A nanobody against a thioredoxin family protein from Bacillaceae

The surface that this nanobody covers is made of helix, strand and loop, with hydrophobic side chains set among charged ones. It belongs to a thioredoxin family protein from Bacillaceae.

Target sequence: MEPLLVHSLDELETFLASHETKAIYISQENCSVCHALWPQVHPLFEQASIPLAKVDATQVKEIAGKFLVFTVPTIIVLKGDREEIRESRFIQVAKLAEDLRRLSK

Starting nanobody: QVQLQESGGGLVQAGGSLRLTCALSERNFNDYVMGWFRQPPGKEREFVASLDLRYDIPHYTDSVKGRFTISRDNAENTLYLQMNSLKTEDTAVYYCAALRITGDRYRSTKGYWGQGTQVTVSS

Co-folded model of the target and the binder:
């Protein structure tokens, strides 16, 4: 399934409430690392059938306080309200793929 | 038990300066990303600045760039926020926060918050 592009806190809250297992990818417009990493990451969630939202921290300013985000990119995978996976900055794509497979069990 | 204790808040006139201090009770100070958030009256908590203590990499929100400086003292397990050229819109409760880093990536771990320190900038 294609990732959702989130532009507001309301959109984010609706997305989070609509799915038991879901992920958020927190980015910024001026983050070149975020742009380079995105095409490596989003297919993993599509293959795992985990709904993914891409959130621009410049547009959704509340996200940093809501999820304690210090840097971008940040990936958070949630089951209900519980964080199961959190990866930031030096995201190792192969290890993320392994973590997603184990979570899908 | 990890604890964060903020200090250095107060009342200051616009254009003035304050330095916030956050002491971490944990021995592995360099195993954290630490930073400052603020909650203006009637608004949501927002990001101000952070420092990846392992790599010494700072980040700032645009509205404070050039005015605020984040720094640290490893000997004292202490994070600082030097706030210069203060404006009335900087009025908020300022919170110190920390997220523990394990290895070369963040693990799914609980973040930590201080109790907050009030900064009031008068015109």

Residues are numbered sequentially along each chain, without an antibody numbering scheme. Every structure here, and every gain, loss or neutral effect, is a computational estimate rather than a measurement.

At the outset, the target's loop residue Phe70 meets the binder's Val33, Phe37, Ser50, Ala97 and Leu99. The binder's framework also covers the target's Glu62, Ala64, Gly65 and Leu68, while CDR3 reaches the strand around Arg86. Each design makes substitutions in the incumbent, the best binder so far.

The p.Thr102Val/p.Asp104Asn variant is predicted to bind about as tightly as the starting nanobody, which remains the incumbent. Both positions lie in CDR3. Residue 102 makes no lasting contact in either form, and residue 104 only grazes the target's Phe90, so the lost hydroxyl and charge probably have little to act on.

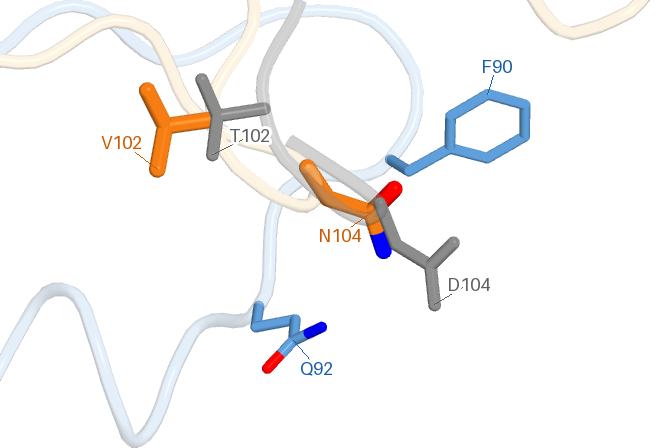
Substitutions p.Thr102Val/p.Asp104Asn with the target's Phe90 and Gln92, showing old side chains in gray, new ones in orange and target residues in blue. The close-ups each come from a single predicted structure, whose polar contacts are dashed; the text counts only contacts that most of the models share.

Applied to the incumbent, p.Ile57Met/p.Tyr106Phe is predicted to be binding-neutral, and is dropped. In CDR2, methionine rests against the target's Arg89 and Phe90, where isoleucine only brushed Arg89. In CDR3, residue 106 leaves the target's Arg86 and Ser88 for Arg102, and the binder's Thr109 takes up contact with Arg86. The contacts rearrange without evident profit.

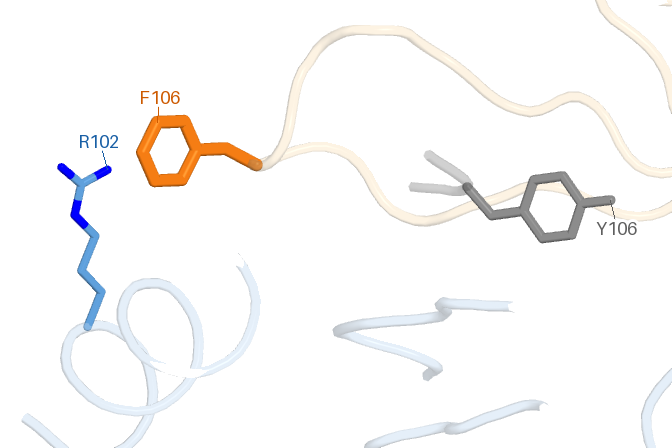
Substitution p.Tyr106Phe with the target's Arg102, the old binder superposed on the new pose.

The computed outcome for p.Leu99Met, compared with the incumbent, is a gain, and it is carried forward. This CDR3 residue keeps its contacts with the target's Phe70 and Arg86 and now reaches Leu68 too. A longer, unbranched hydrophobic chain plausibly fits this space better. The binder's His59 also acquires a hydrogen bond to the target's Thr71.

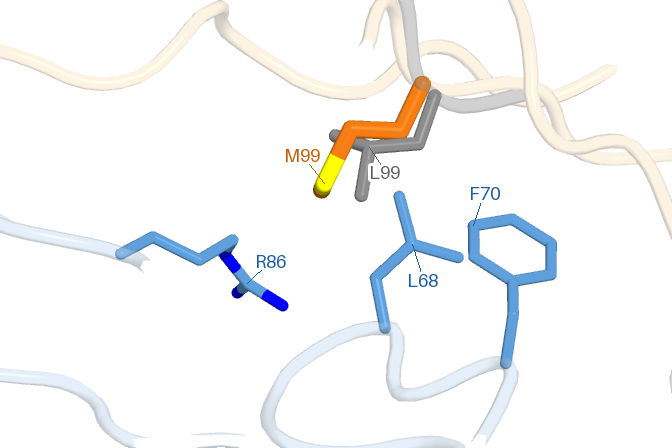
Substitution p.Leu99Met with the target's Leu68, Phe70 and Arg86.

The p.Gly111Tyr substitution sharply reduces predicted affinity and is discarded. The CDR3 glycine lies just within reach of the target's Leu68, and with tyrosine the complex cannot be modelled reliably. The ring may lack room, or the loop may need glycine's backbone flexibility.

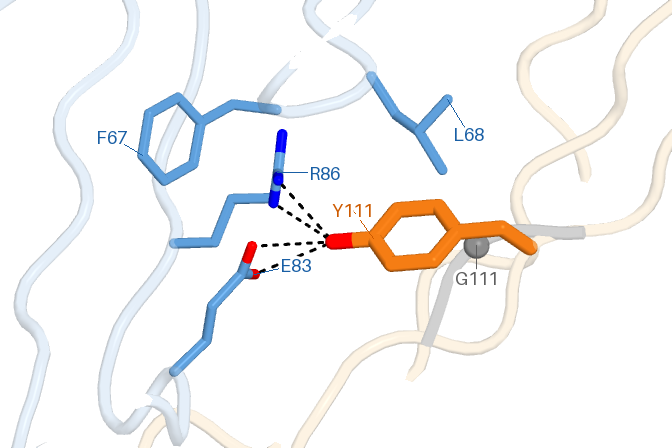
Substitution p.Gly111Tyr with the target's Phe67, Leu68, Glu83 and Arg86.

Taken alone, p.Val33Leu is expected to bind as tightly as the incumbent, which stays. Both side chains at this CDR1 position lean on the target's Phe70, so an extra carbon seems tolerated but unrewarded.

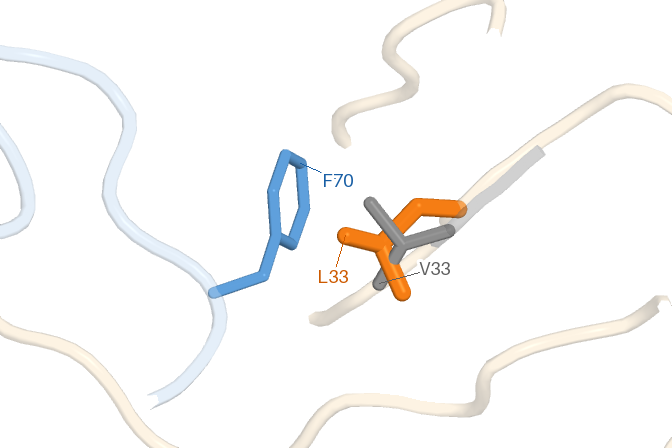
Substitution p.Val33Leu with the target's Phe70.

Applied to the incumbent, p.Asp104Thr is binding-neutral in the model and is not kept. Threonine meets the target's Lys95, whereas the CDR3 aspartate had no persistent partner. A contact with a flexible surface lysine may be worth little.

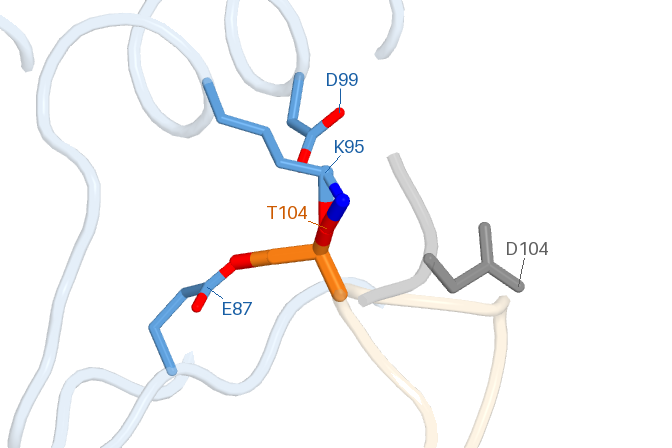
Substitution p.Asp104Thr with the target's Glu87, Lys95 and Asp99.

The predicted outcome for p.Ile57Thr is a wash, leaving the incumbent in place. Either side chain only skims the target's Arg89, which may explain why this CDR2 position can turn polar at no cost.

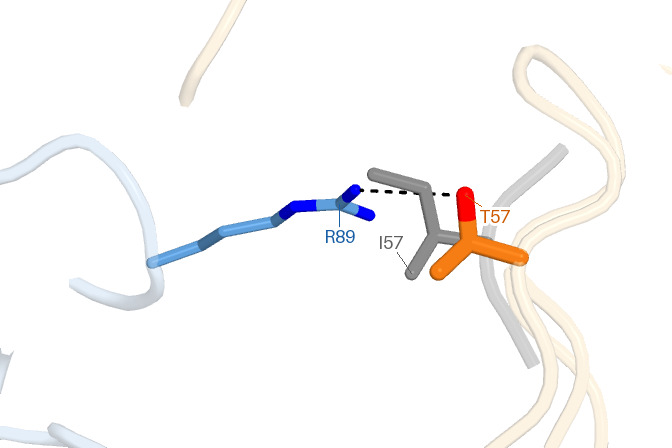
Substitution p.Ile57Thr with the target's Arg89.

The p.Val33Tyr/p.Ser50Tyr pair greatly reduces computed affinity and is rejected. In the incumbent both residues touch the target's Phe70, and Ser50, in CDR2, hydrogen-bonds to its backbone. The variant has no dependable binding pose. Aromatic rings probably crowd the space that Phe70 occupies, though either substitution could be responsible.

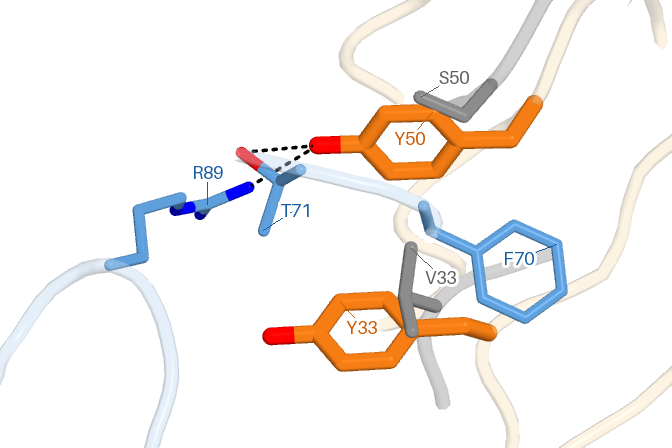
Substitutions p.Val33Tyr/p.Ser50Tyr with the target's Phe70, Thr71 and Arg89.

The p.Tyr106Val variant is modelled to bind about as tightly as the incumbent, so tyrosine stays. In the incumbent the ring now only brushes the target's Glu84, Asp99 and Arg102, and valine is equally loose against Glu84, Ile85 and Arg86. The ring appears dispensable.

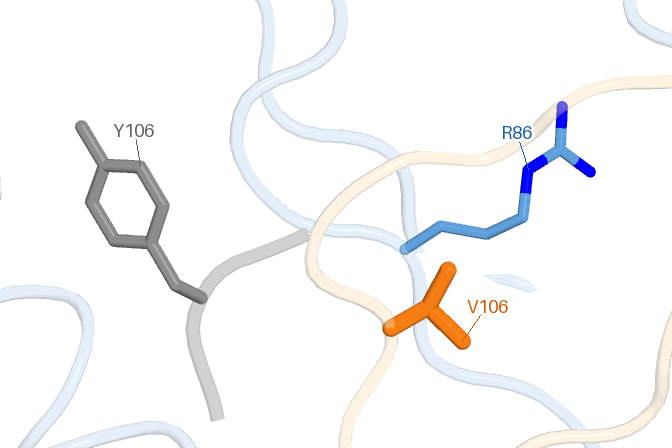
Substitution p.Tyr106Val with the target's Arg86, the old binder superposed on the new pose.

Introduced into the incumbent, p.Ser108Thr is predicted to be binding-neutral and is set aside. Faint CDR3 contacts with the target's Glu83 and Arg86 become faint contacts with Glu83 and Glu84. The added methyl group apparently finds nothing to fill.

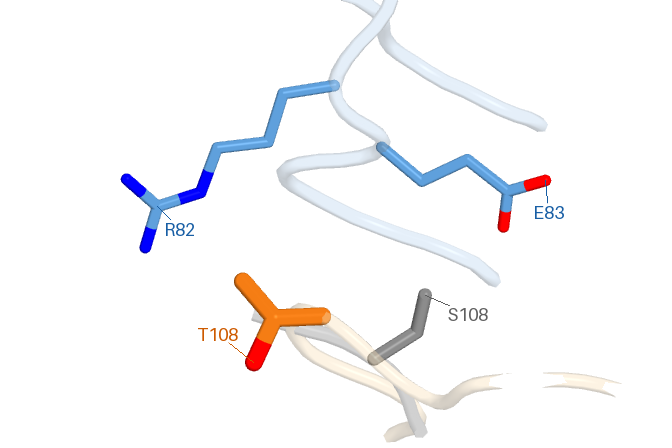
Substitution p.Ser108Thr with the target's Arg82 and Glu83, the old binder superposed on the new pose.

The computed outcome for p.Gly103Asp/p.Ser108Trp is a heavy loss, and the incumbent stands. Gly103 had no regular target contact and Ser108 only marginal ones, yet the variant cannot be placed on the target with confidence. The contacts do not explain this. Losing a glycine or adding a bulky indole might distort CDR3.

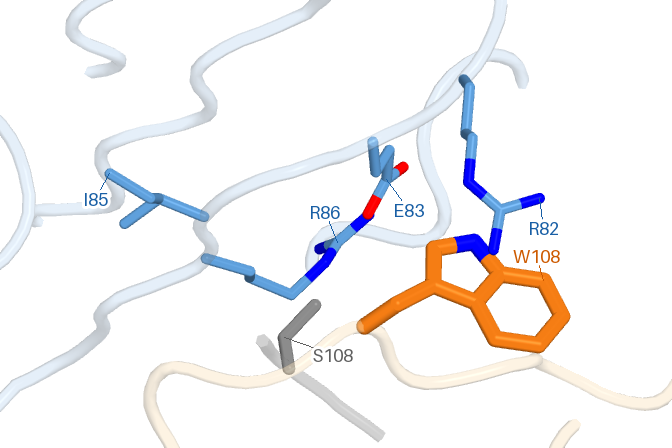
Substitution p.Ser108Trp with the target's Arg82, Glu83, Ile85 and Arg86.

The p.Arg105Asn substitution is neutral with respect to predicted affinity and is not retained. The CDR3 arginine rests on the target's Lys95, while asparagine merely grazes Glu87 and Lys95. Arginine's salt bridges to the target's Glu87 and Asp99 in the starting model are already absent from the incumbent, so there may be little to lose.

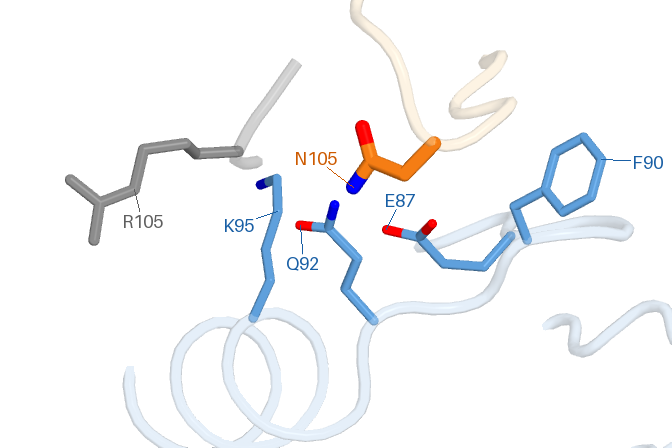
Substitution p.Arg105Asn with the target's Glu87, Phe90, Gln92 and Lys95, the old binder superposed on the new pose.

The p.His59Phe/p.Ser108Asp variant is expected to bind more tightly than the incumbent, and replaces it. In CDR2, phenylalanine gives up histidine's hydrogen bond to the target's Thr71 but still lies against that residue. Asp108 makes no steady contact at all. A less polar ring may suit Thr71, but the contacts offer no clear explanation, and neither substitution can be credited alone.

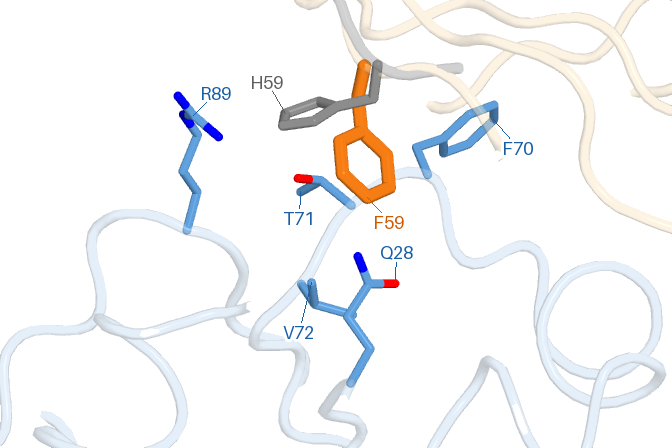
Substitution p.His59Phe with the target's Gln28, Phe70, Thr71, Val72 and Arg89.

Applied to the incumbent, p.Phe59Tyr/p.Met99Glu strongly disfavors binding in the model and is discarded. Tyrosine preserves the contact with the target's Thr71. Glutamate still touches the target's Phe70 and forms a salt bridge with Arg86, but loses Leu68. Placing a carboxylate in hydrophobic surroundings plausibly costs more than the ion pair returns, although the tyrosine hydroxyl may share the blame.

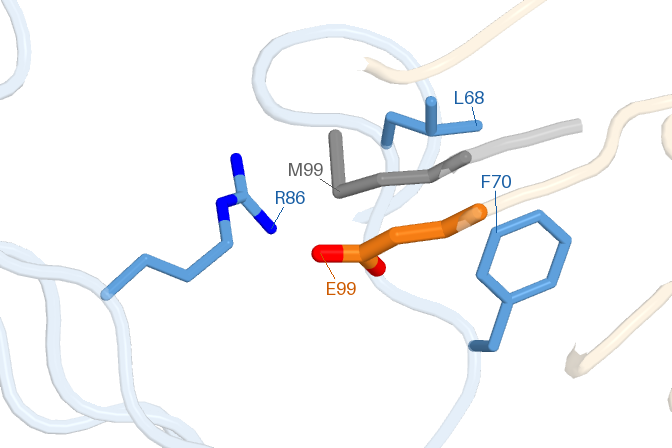
Substitution p.Met99Glu with the target's Leu68, Phe70 and Arg86.

The predicted outcome for p.Tyr106Arg is a gain, making this design the incumbent. Tyrosine lay against the target's Glu84 and Ile85, and arginine instead forms a salt bridge with Glu84. Since the designs with phenylalanine or valine here were neutral, a long, positively charged side chain seems to be what suits this acidic stretch.

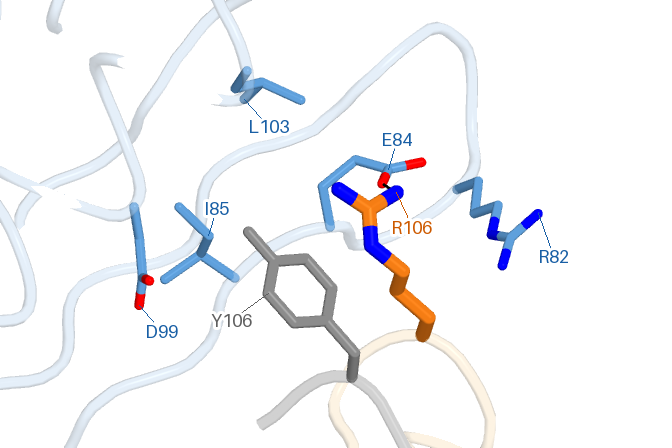
Substitution p.Tyr106Arg with the target's Arg82, Glu84, Ile85, Asp99 and Leu103.

The p.Ser50Asn/p.Ala97Leu pair severely reduces expected affinity and is dropped. Ser50 and the CDR3 residue Ala97 both border the target's Phe70, with serine hydrogen-bonded to its backbone. Enlarging both leaves no credible pose. Crowding is again a likely cause, though the individual effects are unresolved.

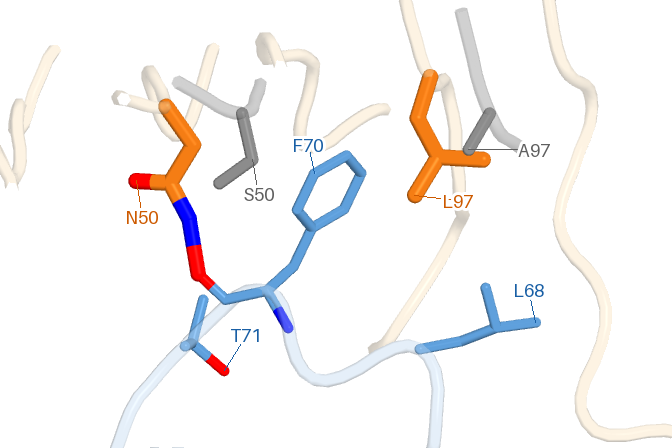
Substitutions p.Ser50Asn/p.Ala97Leu with the target's Leu68, Phe70 and Thr71.

The p.Asp52Tyr/p.Tyr55Asp variant is predicted to bind more tightly than the incumbent, and succeeds it. Within CDR2, the salt bridge to the target's Arg89 passes from residue 52 to residue 55, while the new Tyr52 lies against the target's Phe70, Thr71 and Arg89. The former Tyr55 contact with the target's Phe90 disappears, as do those of the binder's Ile57 with Arg89 and Phe90. The exchange seems to work by keeping the charge pairing while bringing a ring closer to the hydrophobic center.

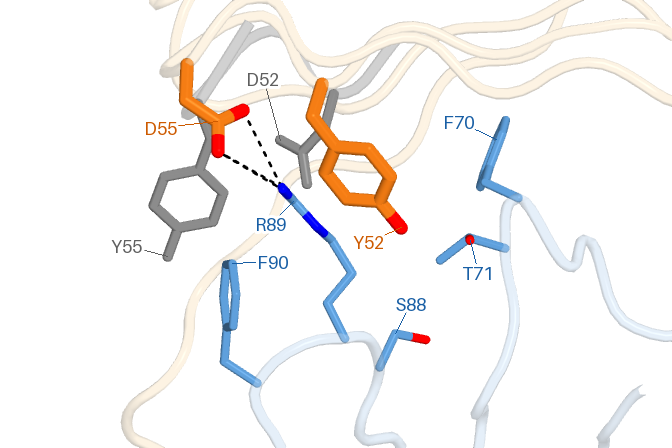
Substitutions p.Asp52Tyr/p.Tyr55Asp with the target's Phe70, Thr71, Ser88, Arg89 and Phe90.

Applied to the incumbent, p.Asp104Glu is computed to be binding-neutral and is not adopted. Aspartate only grazes the target's Lys95, and the longer glutamate finds no stable partner, consistent with a position peripheral to the interface.

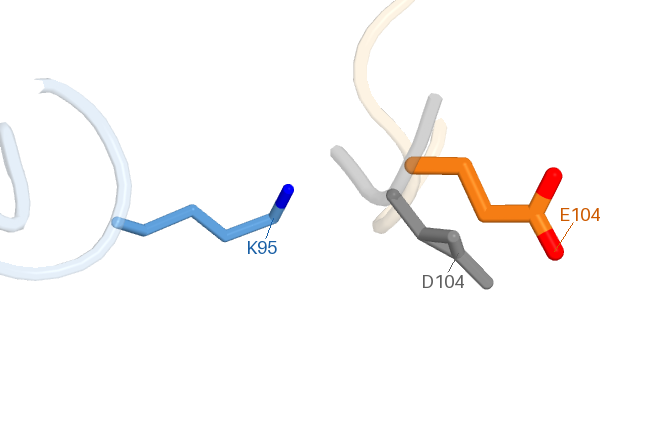
Substitution p.Asp104Glu with the target's Lys95.

The best design overall is therefore p.Asp52Tyr/p.Tyr55Asp/p.His59Phe/p.Leu99Met/p.Tyr106Arg/p.Ser108Asp. It is predicted to bind far better than the starting nanobody, with a confidently modelled interface.

Final nanobody: QVQLQESGGGLVQAGGSLRLTCALSERNFNDYVMGWFRQPPGKEREFVASLYLRDDIPFYTDSVKGRFTISRDNAENTLYLQMNSLKTEDTAVYYCAAMRITGDRRRDTKGYWGQGTQVTVSS

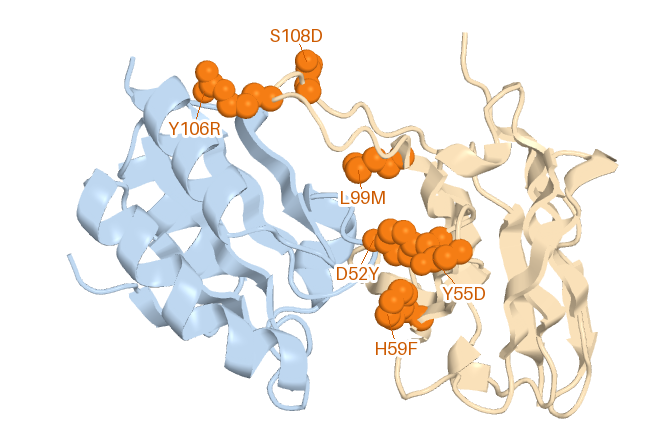
The whole final complex, with the target in pale blue, the binder in pale orange and side chains that differ from the start as orange spheres.

The predictions favor a binder that encloses the target's Phe70 without crowding it. That calls for small Ser50 and Ala97, with serine bonded to the target backbone, valine or leucine at 33, and the rings of Phe37, Phe47 and Tyr52. Flexible, hydrophobic Met99 spans the target's Leu68, Phe70 and Arg86. The binder's Phe37 and Trp113 cover the target's Gly65 and Leu68, and its Phe59 lies against Thr71.

Charge is favored around the edge, with the binder's Asp55 opposite the target's Arg89 and its Arg106 near Glu84 and Ile85, although the final model retains only the Ile85 contact for that arginine. Binder positions 57, 102, 104 and 105 appear indifferent to the substitutions tried. The predictions argue against bulk at 111 and, on the evidence of paired substitutions, against large side chains around the target's Phe70, an acid at binder position 99, and aspartate at 103 combined with tryptophan at 108.